# Fitting a minibinder to the strands of a YCII-related domain

A β-sheet surface that mixes greasy and charged side chains poses an awkward chemical problem. A binder has to cover the nonpolar groups while leaving the nearby charges either a partner or access to water. The site here, on a YCII-related domain-containing protein from Bradyrhizobium, set methionine, leucine and tyrosine among arginines and acidic residues.

Target sequence: MAVLLVMDHTGDTRQHFDPNDSEQLAWANAHFNELTADGYTAAVRRSSGEAALIRTLDPTADETLFYPRLVGG

Starting minibinder, 79 residues: SNIQLWAANLGGGKALVIIASPDEVRLADVTVDDDRRTLNIRIPQVGEPLSKRDEDRVRDFARSINGSPDYRATITYVQ

A model of the two together, with the target as the first chain:
Amino acid sequence: MAVLLVMDHTGDTRQHFDPNDSEQLAWANAHFNELTADGYTAAVRRSSGEAALIRTLDPTADETLFYPRLVGG
Amino acid sequence: SNIQLWAANLGGGKALVIIASPDEVRLADVTVDDDRRTLNIRIPQVGEPLSKRDEDRVRDFARSINGSPDYRATITYVQ
């Protein structure tokens, strides 16, 4: 079970999906693309605890985090 | 400095804080100790520590998202 965790000024939402289920994975990929097109930055937490920015969904990641893109600089 | 802060409330006295800058992101874990009136903020040690100003912003942000303006906030850098 994996989760997409979306954070913004209104709070946070969590959407779970099974990456071994092809329909749920397809949904997760589409949702990832919608969020990034809508201006969210995506990141994953590595097993070490470190974070990395990503541009495409990593189906092996347990958590994928989205937060609004820094505008301006 | 140039950081942005975002949070998710995980329940059970825990929150996840994203510390974002133009060139890196860190994920801090915040836990609440109501008995000691303390917020424990664990930040991954990735390169140099945050500046004192940015640390103050993180502490203030944690108090704000927990609704605990009078709590002590303690930062620990973790490997």

All structures and binding changes described here came from a prediction model's assessment of each variant's interface, and none was measured.

In the starting complex, the binder's first strand laid W6 and A8 against the region around target M7, while binder N9 made backbone hydrogen bonds to target D12 and R14. The second and third strands covered target L65 and Y67 and reached across to target R45. Each trial changed the binder and was compared with the best design up to that point, called the reference.

## The arginines and the loop contact

Trial 1 made the change L10V, which was predicted to weaken binding. Binder L10, on the first strand, had only grazed target R14, yet with the shorter, β-branched valine the model could not place the binder confidently. So slight a contact did not explain the loss, and leucine stayed.

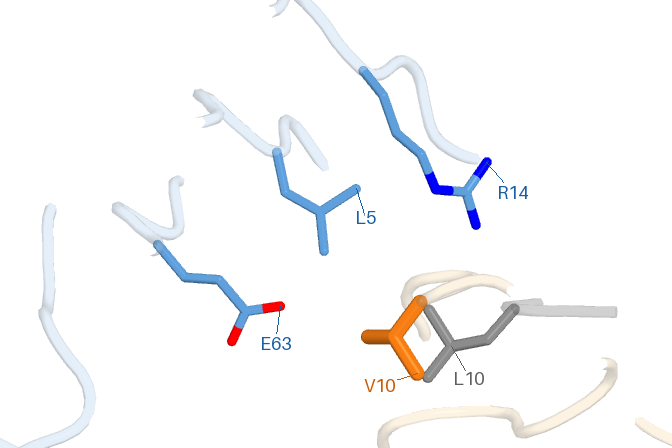
L10V laid onto the earlier design's pose, with the old side chain in gray, the new one in orange, and target L5, R14 and E63 in blue. These views use one predicted model apiece and draw its polar contacts as dashes; the description keeps to bonds found in a majority of the models.

In trial 2, D29W was disfavored by the calculation. Binder D29, on the third strand, had formed a salt bridge with target R45, and the variant had no reliable binding geometry. Tryptophan removed the negative charge and added a bulky ring, either of which could have been responsible.

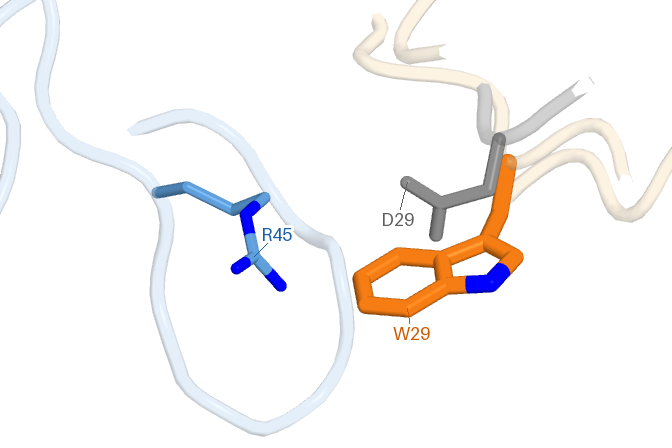
D29W beside target R45.

Trial 3 introduced L27Y and was expected to reduce affinity. Binder L27, also on the third strand, had nestled against target R45, A51 and L65. With tyrosine there, the binder's placement became uncertain. Leucine suits both nonpolar neighbors and the hydrocarbon stem of an arginine, whereas a larger, rigid ring with a hydroxyl may have fitted poorly.

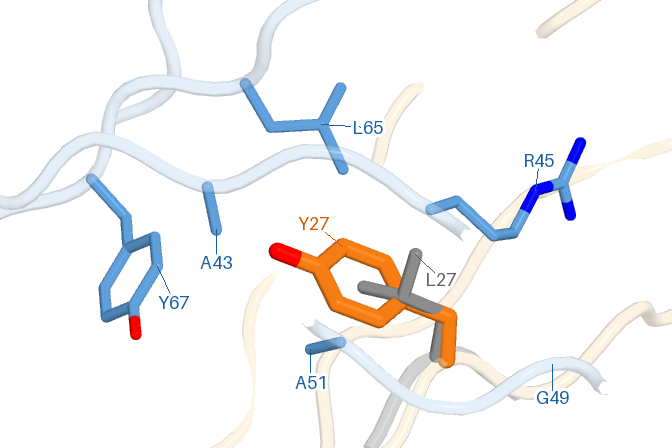
L27Y among target A43, R45, G49, A51, L65 and Y67.

P22G, in trial 4, left predicted binding about the same. Binder P22 had rested on target L70 from a loop, and glycine kept no consistent contact with the target. That contact therefore seemed dispensable, but with nothing gained the reference kept its proline.

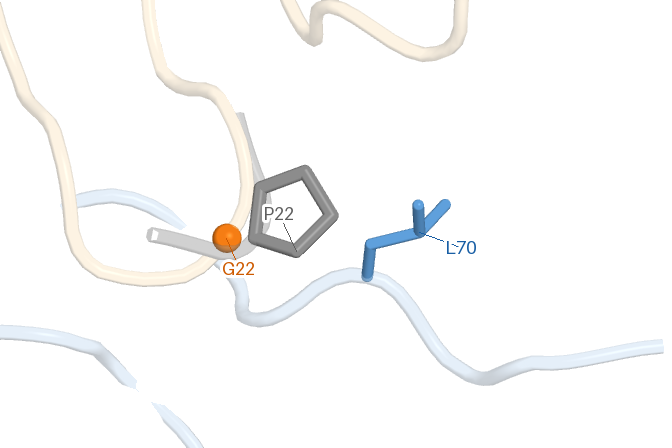
P22G next to target L70.

With L27K in trial 5, the design was less likely to bind, by the model. No dependable arrangement replaced the leucine's contacts with target R45, A51 and L65. Lysine would have brought a positive charge close to the arginine while giving up a branched nonpolar tip, and both could plausibly have hurt. The starting design remained the reference.

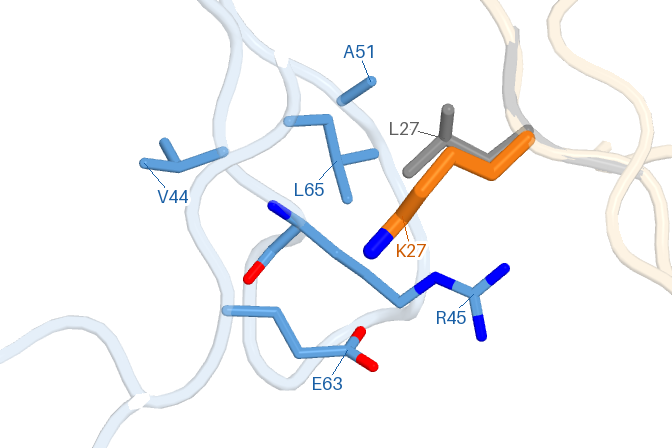
L27K laid onto the earlier design's pose, with target V44, R45, A51, E63 and L65.

## The hydrophobic center and its borders

Trial 6 combined I18V/R42S, and the design was predicted to bind more tightly. On the second strand, binder I18 had touched target M7, L65 and Y67. Valine, one carbon smaller, kept M7 and Y67 but no longer reached L65. Binder position 42, on the fourth strand, had no lasting target contact as either arginine or serine. The smaller valine may have let the surfaces settle together, though this trial could not separate the changes. Both entered the reference.

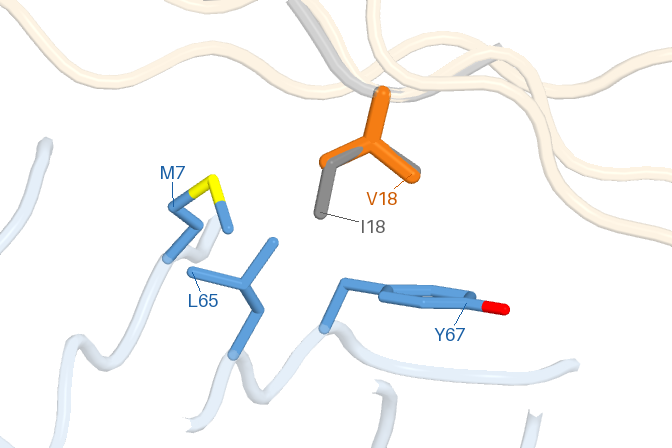
I18V against target M7, L65 and Y67.

The calculation disfavored L16M/P44E in trial 7. Binder L16, on the second strand, had leaned on target L65, while binder P44, on the fourth, had just brushed target G49. The variant could not be positioned with confidence. Flexible methionine may have packed less well, or glutamate may have been repelled by nearby target E50. Neither change was kept.

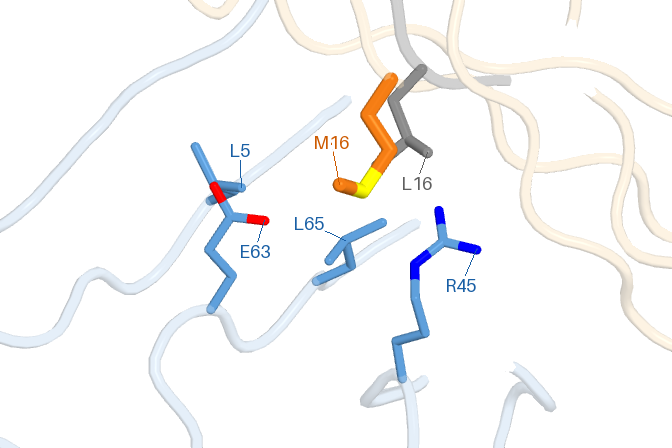
L16M with target L5, R45, E63 and L65.

Trial 8 paired N9L/V25E and was predicted to weaken binding greatly. Binder N9 had made backbone hydrogen bonds to target D12 and R14, and binder V25 had sat against target A51, L53 and Y67. The model found no convincing complex for the variant. Because leucine retains the same backbone groups, a charge in valine's nonpolar niche was the likelier cause, although that change was not tested alone.

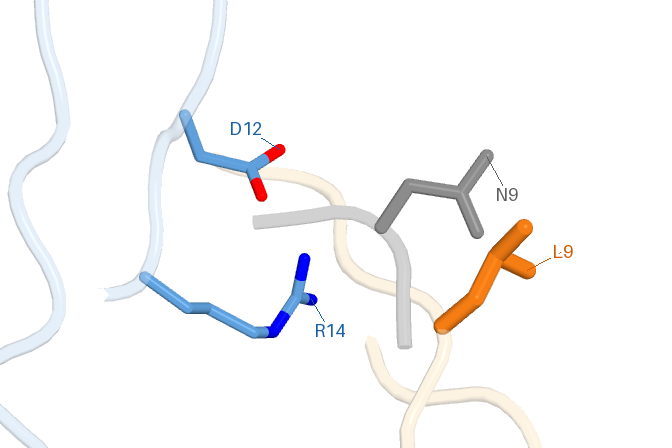
N9L laid onto the earlier design's pose, near target D12 and R14.

In trial 9, the L27H variant was predicted to bind more weakly. Leucine's packing against target R45, A51 and L65 again gave way to an uncertain placement. Tyrosine, lysine and histidine all add polar groups and lack leucine's shape, so together they suggested that this spot preferred a compact aliphatic side chain.

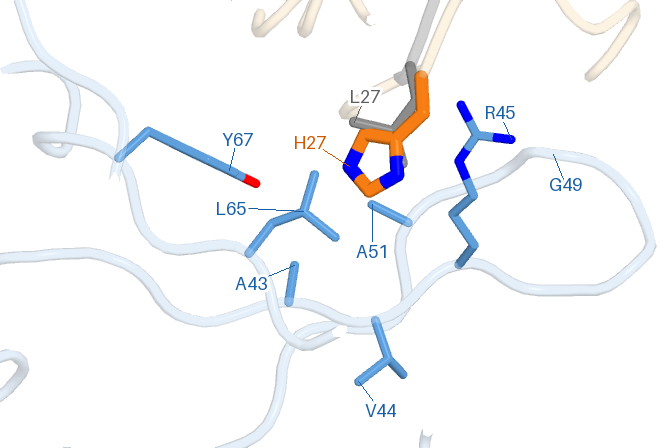
L27H with surrounding target residues, including R45, A51, L65 and Y67.

## The binder's fifth strand

Trial 10, T74N, made no appreciable difference to expected affinity. Neither threonine nor asparagine at this fifth-strand position engaged the target in a sustained way, so the exchange of small polar residues presumably left the interface alone. It was not carried forward.

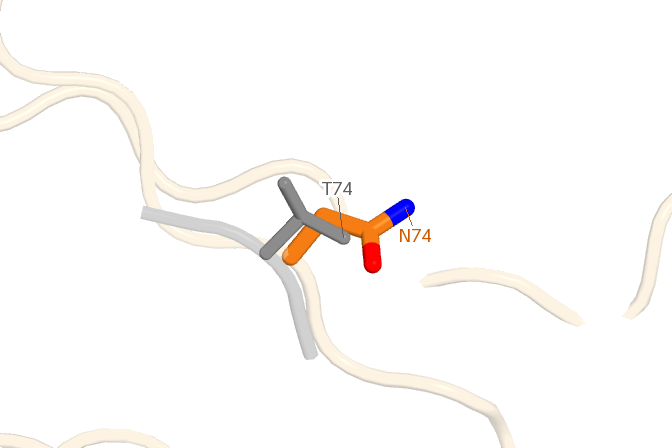
T74N, with no target residue close enough to be drawn.

The calculation was similarly indifferent to T76R in trial 11. Binder T76 had no regular contact with the target, and even the long, positively charged arginine found none. The reference was still the I18V/R42S design.

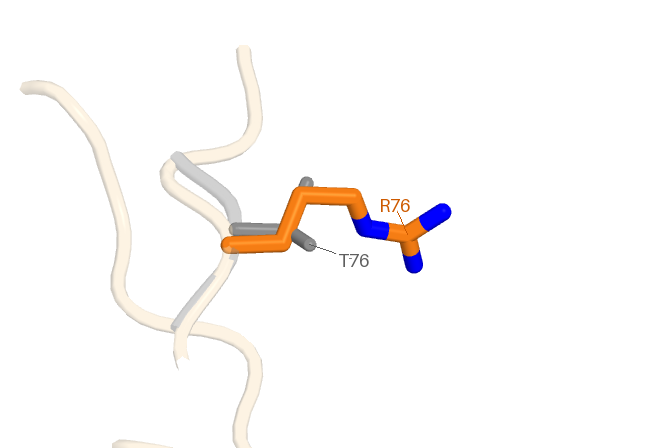
T76R, with no target residue near enough to appear.

## The backbone bonds and the neighboring strand

Trial 12 tested N9W, which was expected to enhance affinity. With asparagine, binder position 9 had made backbone hydrogen bonds to target D12 and R14, and with tryptophan only the link to R14 remained. The large ring showed no new packing, so the contacts did not account for the gain. W9 joined the reference.

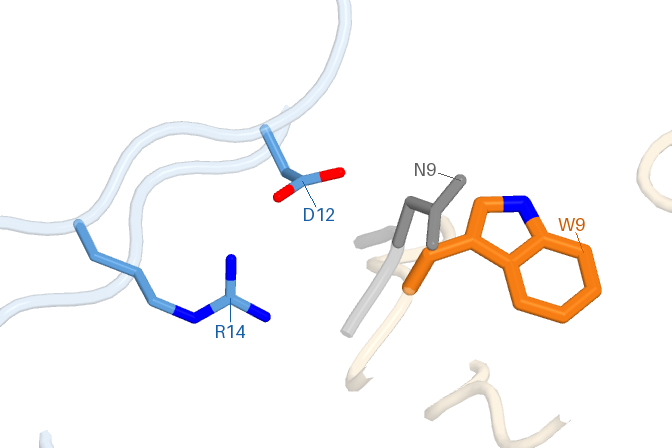
N9W beside target D12 and R14.

In trial 13, V18I made the design far less likely to bind, by the model. Binder V18 had fitted against target M7 and Y67, and restoring isoleucine left no well-defined complex. This single change supported the idea that valine had contributed in trial 6, perhaps because space was tight. However, the starting design had accommodated isoleucine, so the size of the penalty probably depended on the rest of the binder, which now carried W9 and S42. Valine stayed.

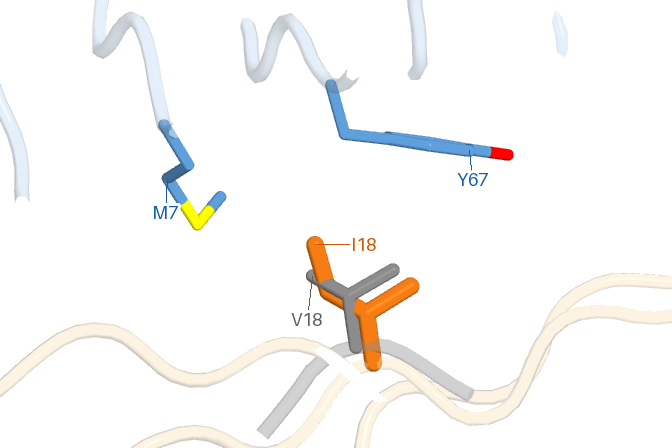
V18I against target M7 and Y67.

## The fourth strand

P44V, in trial 14, was predicted to strengthen binding. Where binder P44 had only skimmed target G49, valine made packing contacts with target G49 and E50. Valine also suits a β-strand better than proline, which restricts the backbone and lacks an amide hydrogen. Closer packing, a more regular strand or both may have helped. Glutamate had also replaced this proline in trial 7, but it brought a charge and came with another change. V44 became part of the reference.

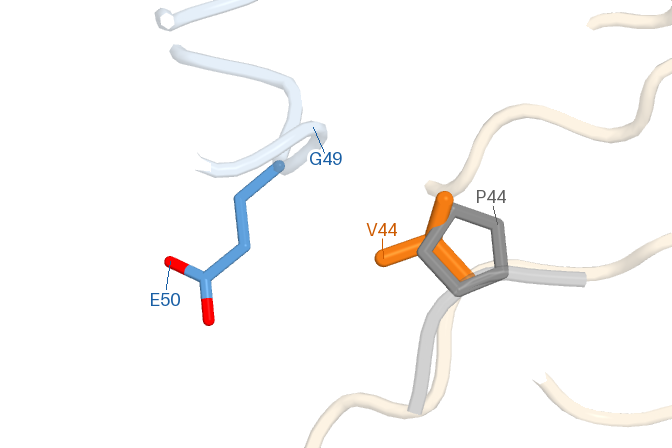
P44V alongside target G49 and E50.

## Across the first and second strands

Trial 15 made the changes Q4R/L16E and was expected to reduce affinity sharply. Binder Q4 had lain against target L70 and binder L16 against target L65, and the variant had no trustworthy placement. Each change put a charge beside a target leucine, which cannot compensate for the water a charged group loses on burial. Their shares of the loss could not be separated, and both were dropped.

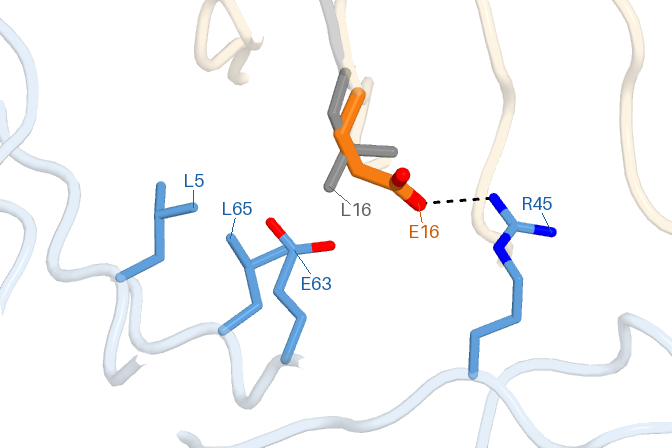
L16E with target L5, R45, E63 and L65.

In trial 16, W9N was favored by the calculation. In the reference, which now carried V44, binder W9 made backbone hydrogen bonds to both target D12 and R14, and asparagine kept the same bonds. The contacts thus offered no explanation for this reversal of trial 12. The preference may have depended on binder position 44, or it may have reflected variability in the predictions. N9 returned to the reference.

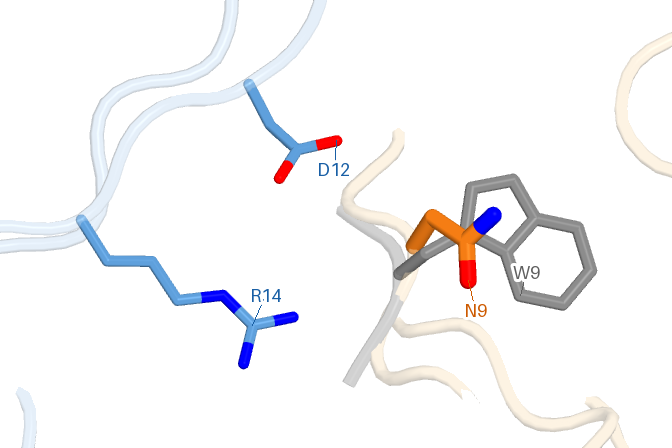
W9N beside target D12 and R14.

The A7S/A20K variant of trial 17 was predicted to bind much more weakly. Binder position 7 made only glancing contact with target M7, G11 and D12, whether alanine or serine. Binder A20 had sat snugly on target Y67, which lysine hardly reached. Contacts also vanished elsewhere: binder Q4 and P22 lost target L70, and binder V25 lost target L53. This pattern suggested that the long, charged lysine had pried up that end of the interface, although a role for the serine could not be excluded. Neither change was kept.

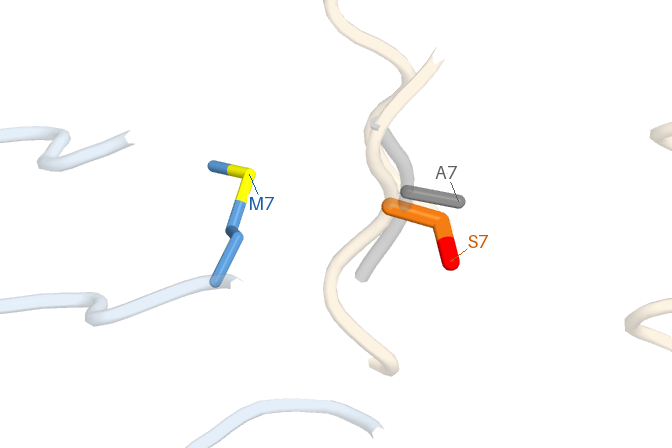
A7S near target M7.

## The interface as a whole

The best design was the reference set in trial 16. It differed from the start by I18V/R42S/P44V, had a confidently modelled interface, and was predicted to bind far more tightly than the starting design.

Final sequence: SNIQLWAANLGGGKALVVIASPDEVRLADVTVDDDRRTLNISIVQVGEPLSKRDEDRVRDFARSINGSPDYRATITYVQ

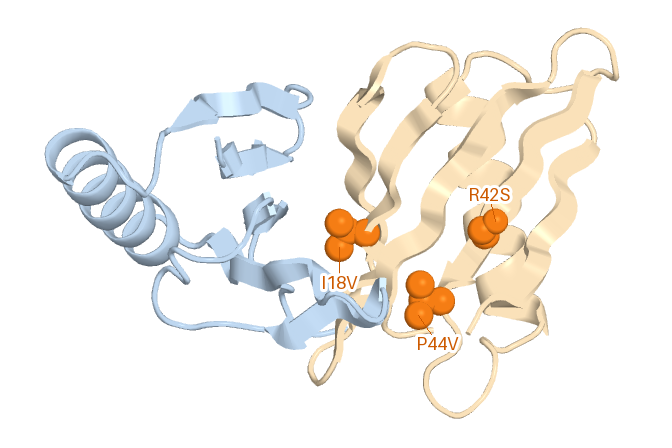
The whole final complex, with the target in pale blue, the binder in pale orange and the side chains that differ from the start as orange spheres.

The predictions favored a closely fitted nonpolar face over target M7, L65 and Y67, supplied by binder L16, V18, A20, V25 and L27. Single changes gave the clearest support for valine over isoleucine at position 18 and for leucine at position 27. Binder W6 and A8 also covered target M7 and its neighbors, although neither was ever varied.

Around that center, the calculation favored an acidic binder residue at 29, facing target R45, and valine at 44, against target G49 and E50. Binder position 9 contributed backbone hydrogen bonds, with asparagine preferred in the final setting but no consistent side-chain rule. Binder positions 22, 74 and 76 tolerated the changes tried, while position 10 was better left as leucine.

The main thing to avoid, by these predictions, was new charge on the nonpolar face. Every variant with a charged residue at binder position 16, 20, 25 or 27 was disfavored, though only at 27 was that tested alone. As modelled, this target wanted modestly sized aliphatic side chains over its hydrophobic center, with a negative charge placed where its arginine could pair with it.